The target was a DUF2922 domain-containing protein from Bacillota.

Target sequence: MAVKLTMSFKNASENTSSYSIDDPRPDVTDVEVQAVMDDMLAKNIFNTSGGDLVSVAGAKVTTTTINELI

Starting minibinder sequence: SSKIENIFDMAFEMALLTDKPDKILKKNVKDIILEPLINYLENDSSSSKADYRFAYNQFETVESMNIEDDEVIELIKKAKRLLIKKLQ

Backbone model:
Amino acid sequence: MAVKLTMSFKNASENTSSYSIDDPRPDVTDVEVQAVMDDMLAKNIFNTSGGDLVSVAGAKVTTTTINELI
Amino acid sequence: SSKIENIFDMAFEMALLTDKPDKILKKNVKDIILEPLINYLENDSSSSKADYRFAYNQFETVESMNIEDDEVIELIKKAKRLLIKKLQ
């Protein structure tokens, strides 16, 4: 089972840029994620092909399981 | 806060979202630390010598983490060369 937190932003070109964290804490909250994403915007350290990050687009936790039947 | 401080502070903040913070550093050091830092150092960076020395010292810790990715190793070497130039 693989778990990934994906944080997605709009950049200055109105395209989406995403950053992922493997194995997020099971108790991570939307408040914590929003605070981190707001600080990613405020610190403005990331260089994307579409320019600076400008707004939050969304965040999701994805869980992948593989059930091999044979 | 300087750009250098922001880069390393952001890496620490992202590490707080996981039970495996060493895994974040090993897997994401390129995207979160190396690429932003190298871009800053190559494009008219202006930080105190203390900040440049702080950044340089962080890579001694990263190198102890047994990174085996050749691309990451070369980026670390590049970042250290750029930092040494700023410290001269």

All structures and binding effects described here were computed, and none were measured.

In silico, the first candidate, L17I/D19N, was on par in affinity with the starting binder. At the end of the binder's first helix, I17 preserved the leucine's backbone hydrogen bond to target R25 and its packing against target I21 and V36, while also reaching P24 and V28. In the following loop, N19 lay against target R25 as the aspartate had. Contacts from binder T18, K20 and I24 were lost, perhaps offsetting the additions. The starting sequence remained the working design.

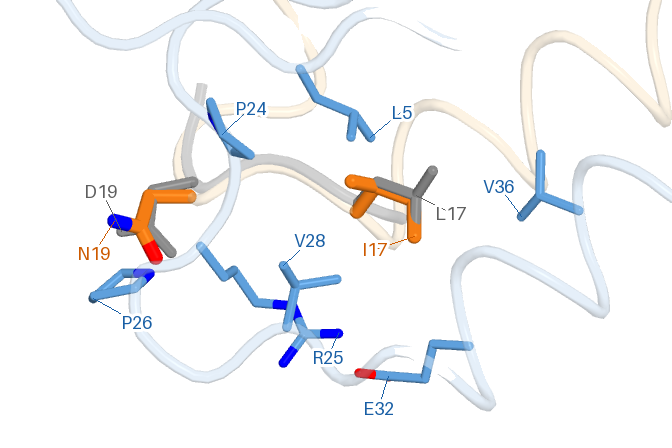
L17I/D19N near target P24, R25, V28 and V36, with old side chains in gray, new ones in orange and target residues in blue. Here and below, any dashes link polar atoms that lie close in one sampled model; the text follows the consensus of the predictions, so the two can differ.

The N6D replacement was predicted to be beneficial. In the binder's first helix, the asparagine had simply rested against target K43; the aspartate kept that contact and added a salt bridge. Binder P36 also came to touch target I45. Placing a negative charge beside the lysine was a plausible source of the gain, and N6D entered the working design.

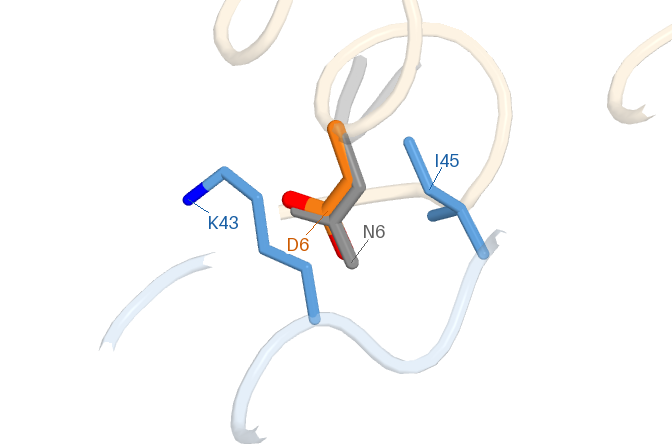
N6D with target K43 and I45.

One would expect T18S to bind about as tightly as the working design. The binder's loop threonine had touched target I21 and hydrogen-bonded to the backbone of D22 and D23. Serine, which retains the hydroxyl but lacks the methyl group, kept only the bond to D23, apparently enough here. The D6 salt bridge of the binder also disappeared without an evident net cost. The replacement was not kept.

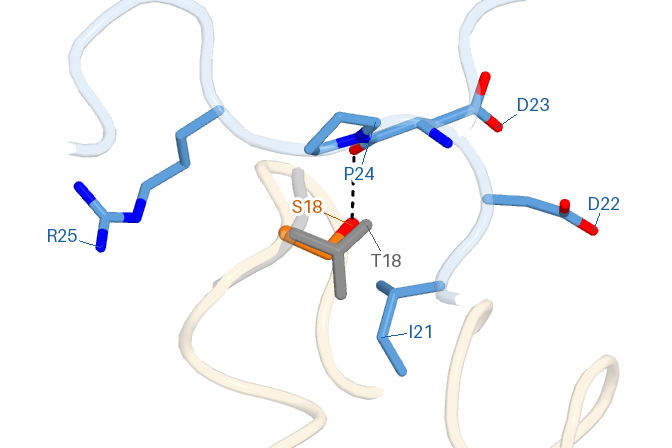
T18S beside the target segment from I21 to R25.

Set against the working design, L16A/K20R was modelled as an equivalent binder and was not adopted. Binder position 16, late in the first helix, bonded to target R25 through its backbone, which alanine could do as well as leucine. In the loop, R20 still touched target D23 but lacked the lysine's salt bridge, suggesting that this ion pair contributed little.

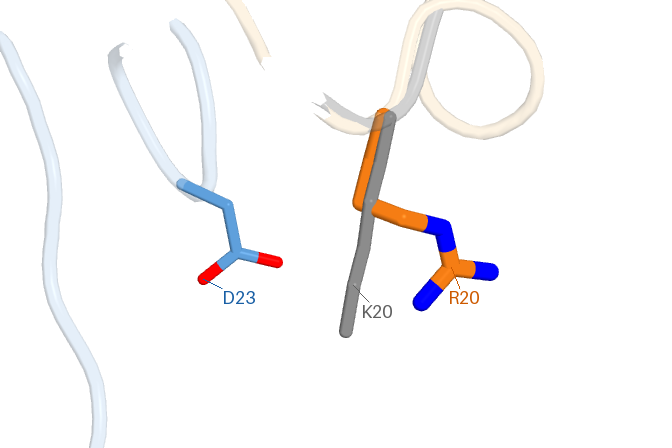
K20R with target D23.

For D19E/K27Q, the computed result was unchanged binding. The longer E19 retained the binder loop's backbone bond to target D23 and its contact with R25, and extended to P26. In the second helix, neutral Q27 gave up the lysine's salt bridge and only grazed target D22. Either both effects were small or they cancelled, and the working design stood.

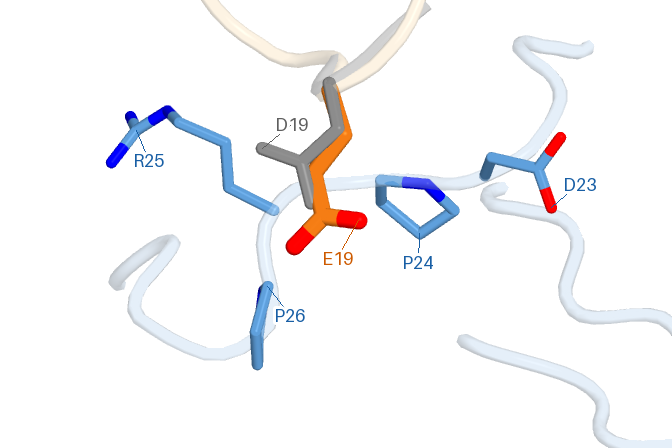
D19E alongside target D23, P24, R25 and P26.

N28S/N39Q, both in the binder's second helix, was predicted to weaken binding and was discarded. The replaced residues' own contacts did not explain this, since S28 still hydrogen-bonded to the backbone of target S20, and Q39 to target N47. Elsewhere, binder T18, K27 and P36 lost interactions with target I21, D22 and I45, respectively, so the altered side-chain lengths may have shifted how the binder sat.

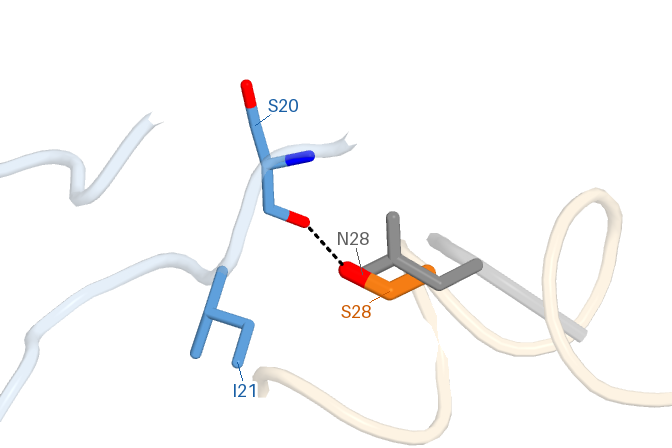
N28S near target S20 and I21.

The computed affinity of L16K matched that of the working design, which was retained. Lysine, like leucine and alanine, engaged target R25 only through the binder's backbone, consistent with a side chain that played little part in the interface. The salt bridge from binder D6 again proved dispensable in the model.

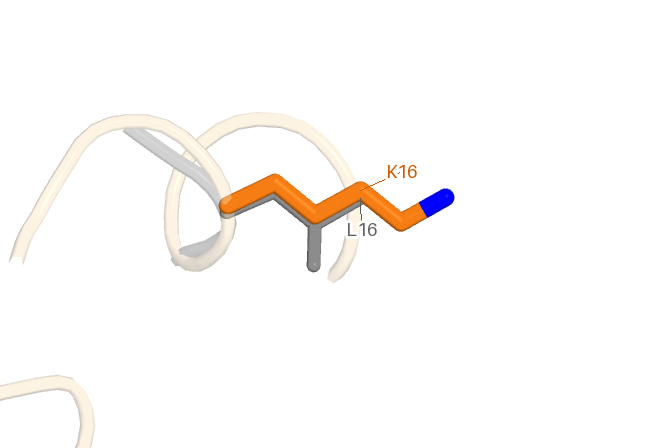
L16K, with no target residue close enough to be drawn.

The next candidate, I7V/E13L/I24Y, was judged inconsequential for predicted binding. In the binder's first helix, V7 still met target I45, and in the second, Y24 still met target I21. Binder E13 had formed a salt bridge with target K43 while lying close to the like-charged D39. Leucine made only glancing contact, removing an attraction and a repulsion together, which may have balanced. None of these replacements was kept.

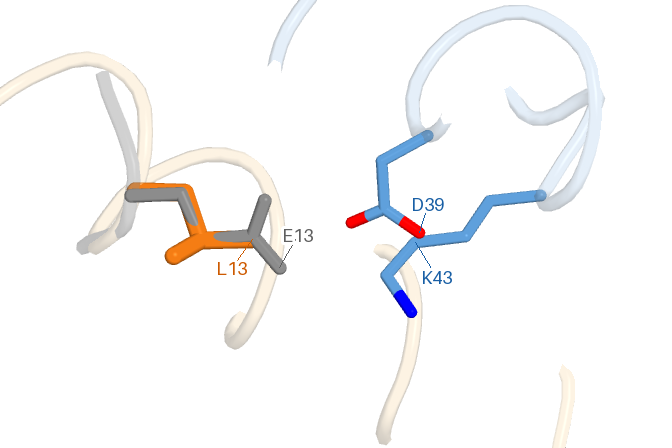
E13L with target D39 and K43.

L16F/T18S/K20Q was likewise expected to bind as tightly as the working design, and was set aside. Binder F16 preserved the backbone bond to target R25, and S18 again held the backbone of target D23. Q20 had no stable contact, whereas the lysine had paired with target D23. This strengthened the inference that the binder's side chains at 16 and 20 mattered little.

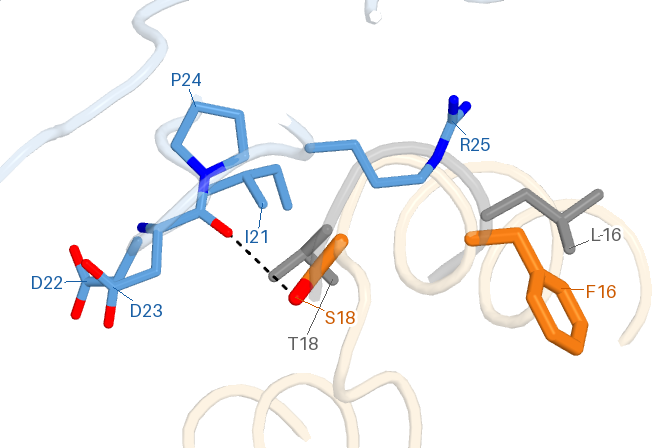
T18S and L16F near target residues I21 to R25.

Compared with the working design, D9W/N28D was an equivalent binder in the calculations. In the first helix, W9 lay against target K43, which the aspartate had scarcely reached. In the second, D28 lost the asparagine's bond to the backbone of target S20 and brought negative charge near target D22. A packing gain may have offset an electrostatic penalty, and neither replacement was carried forward.

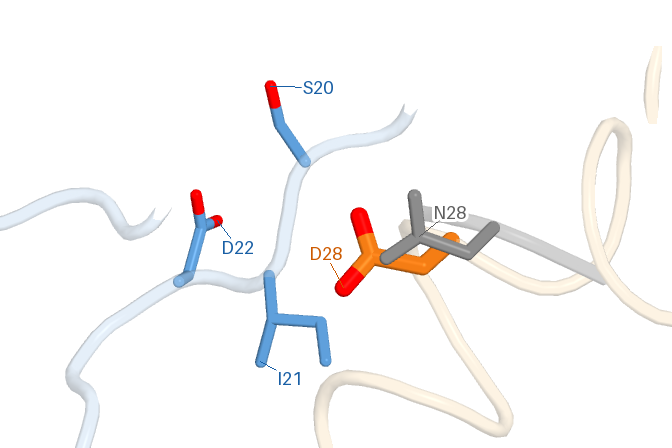
N28D near target S20, I21 and D22.

The prediction for E13K/K23Y/P36M was poorer binding, and the candidate was rejected. Binder K13 reversed the glutamate's situation, pairing with target D39 but lying near the like-charged K43. In the second helix, Y23 lost the lysine's salt bridge to target D23, while M36 added target F46 to the proline's contact with I45. Binder M10 and L17 also lost their hydrophobic contacts with target F46 and I21, respectively. No single replacement could be blamed.

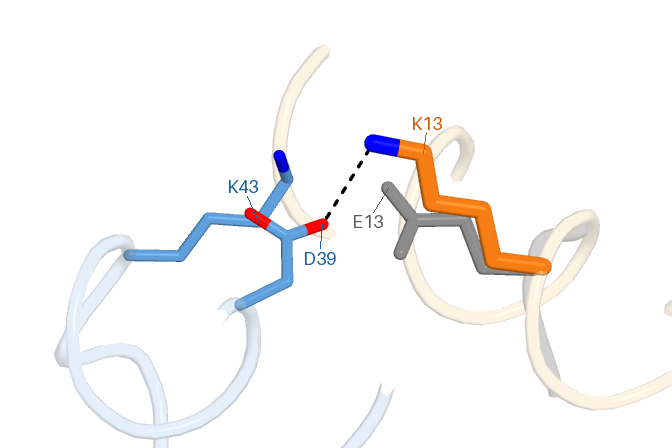
E13K with target D39 and K43.

I7A/T18R greatly weakened predicted binding and was also rejected. Alanine at binder position 7 was too short to do more than brush target I45, unlike isoleucine or valine. In the loop, R18 retained contact with target I21 and the bond to the backbone of D22, but not the bond to D23. Binder K20 and K23 lost their interactions with target D23 as well. Damage at two separate parts of the interface could account for the size of the decline.

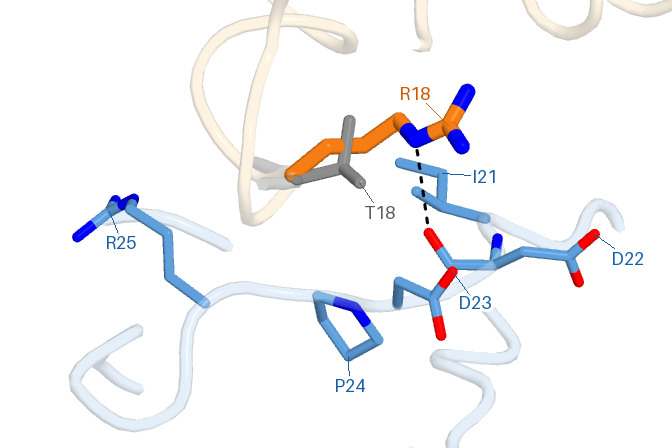
T18R beside target I21, D22 and D23.

In silico, the affinity of M10F/M14V/D19Y fell far below that of the working design. In the binder's first helix, F10 retained the methionine's contacts with target M40, I45 and F46 but not K43, and V14 still touched target I21. The loop tyrosine lay on target R25 and P26 but lacked the aspartate's backbone bond to D23, and binder T18 lost its bonds to the target backbone. The loop's lost anchoring was a plausible cause, although a poorer fit in the helix could not be excluded. All three replacements were dropped.

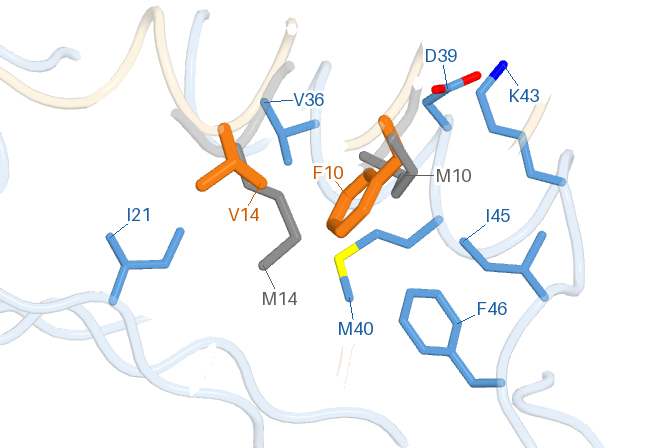
M10F and M14V among target I21, V36, M40, K43, I45 and F46.

E13R/L16K/T18S received a favorable prediction and became the working design. Binder R13 formed a salt bridge with target D39 and packed against it and V36. It gave up the glutamate's bridge to target K43, but avoided the like-charge approach seen with both glutamate and lysine. K16 and S18 kept their bonds to target R25 and D23, while binder L17 gained target M7 and E32. Because L16K and T18S had each been neutral alone, arginine was the likeliest contributor, though it was never tested by itself.

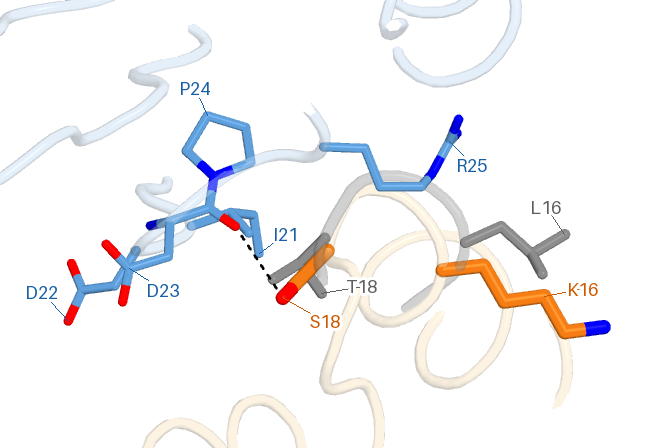
T18S and L16K beside target residues I21 to R25.

D9E/M14T/D19I would be expected to bind more weakly than this new working design, and was not kept. Binder E9 remained at the fringe of target K43. M14 had come to pack against target Y19 and M40, whereas the shorter, polar threonine reached only I21. In the loop, I19 kept the aspartate's contact with target R25 and added packing and a backbone bond with D23. The loss of hydrophobic packing at binder position 14 seemed the most likely liability.

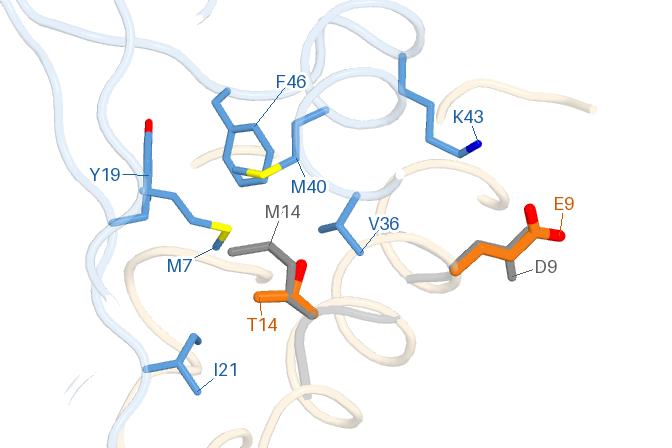
M14T and D9E with target Y19, I21, M40 and K43.

Set against the working design, D19I/V62I was a stronger binder by prediction, and both replacements were adopted. Binder I19 again packed against target D23 and R25 and bonded to the backbone of D23, this time with M14 in place. Binder S18 and K3 gained bonds to the backbone of target D22 and K43, respectively. Position 62, in the third helix, made no stable target contact with either side chain. The contacts therefore pointed to I19, although an indirect contribution from I62 remained possible.

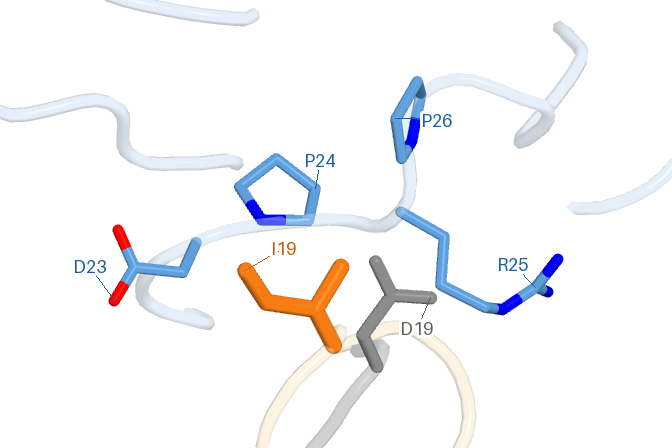
D19I alongside target D23, P24, R25 and P26.

The modelled outcome of R13W/I24P was much poorer binding, leaving the working design unchanged. Binder W13 covered target A35, V36 and D39 but could not form the arginine's salt bridge. P24 in the binder kept the isoleucine's contact with target I21 and lost that with D22; proline also lacks a backbone amide hydrogen and may have distorted the second helix. Either replacement could have caused the decline.

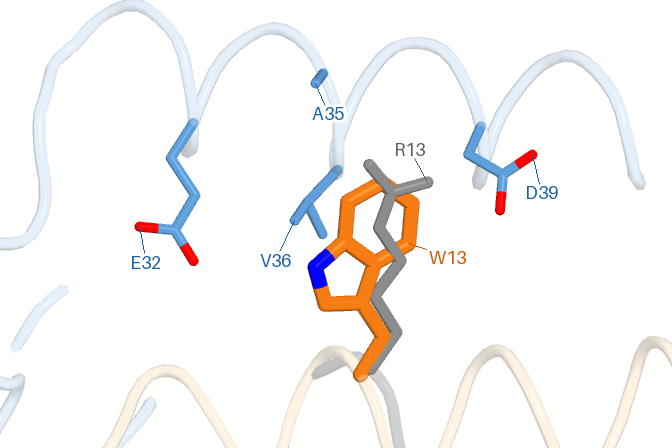
R13W with target E32, A35, V36 and D39.

S18V/K20R was predicted to weaken binding sharply and was discarded. Valine touched target I21 and D23 but, having no hydroxyl, lost the serine's bonds to the backbone of D22 and D23. Binder R20 made no lasting contact, where lysine had made only a marginal one. Since K20R had been tolerated earlier, the missing hydroxyl was the more probable cause.

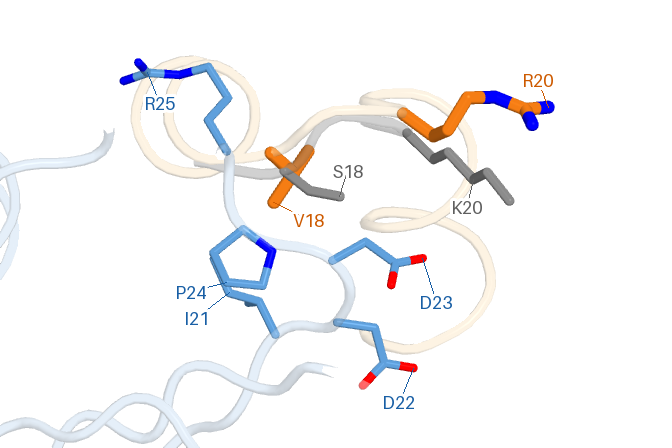
S18V and K20R near target I21, D22 and D23.

With S18R alone, computed affinity declined relative to the working design, and serine was retained. As before, the binder's arginine touched target I21 and bonded to the backbone of D22, but did not bond to D23. Together with the valine result, this suggested that the loop needed a small hydroxyl side chain able to reach the backbone of target D23.

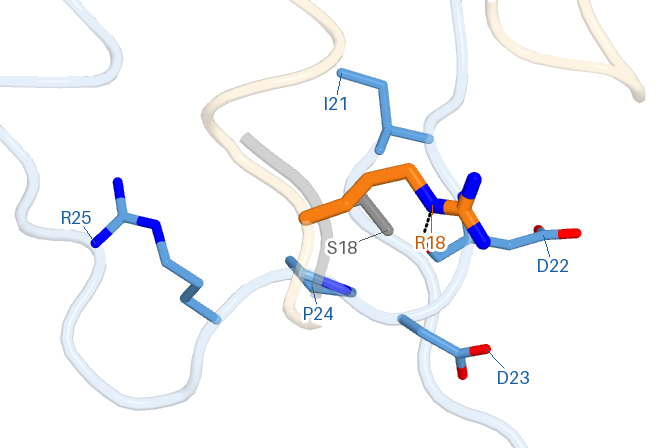
S18R beside the target segment from I21 to R25.

The best design overall thus carried N6D/E13R/L16K/T18S/D19I/V62I. It was predicted to bind far better than the starting sequence, with a confidently modelled interface.

Final sequence: SSKIEDIFDMAFRMAKLSIKPDKILKKNVKDIILEPLINYLENDSSSSKADYRFAYNQFETIESMNIEDDEVIELIKKAKRLLIKKLQ

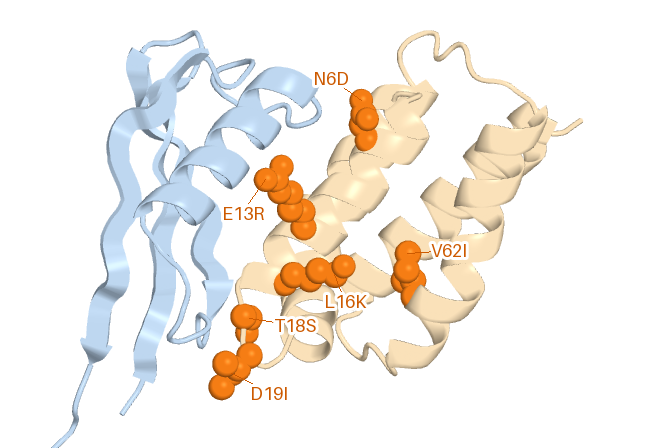
The final complex, with the target in pale blue, the binder in pale orange and side chains that differ from the start as orange spheres.

The predictions favored a binder whose first helix presented a hydrophobic face to the target. This face comprised isoleucine or valine at position 7 against target I45, methionine at 10 against M40, I45 and F46, methionine at 14 against Y19 and M40, and leucine or isoleucine at 17 against I21, V28 and V36. Beside it, they favored arginine at binder position 13 to pair with target D39, and aspartate at 6 near target K43, although the latter's salt bridge did not persist. In the binder's loop, the preference was for serine or threonine at 18 to bond to the backbone of target D23, and probably isoleucine at 19 against D23 and R25. The second helix completed the interface, with binder I24 and K27 at target I21 and D22, I32 and P36 at target F46, and N39 at target N47. Binder positions 16 and 20 tolerated varied side chains.

The clearest change to avoid was loss of the hydroxyl at binder position 18. On weaker evidence, because these replacements came in combinations, the predictions also argued against alanine at 7, shorter side chains at 14, aromatic residues at 10 or 19, lysine or tryptophan at 13, proline at 24, and the N28S/N39Q pair.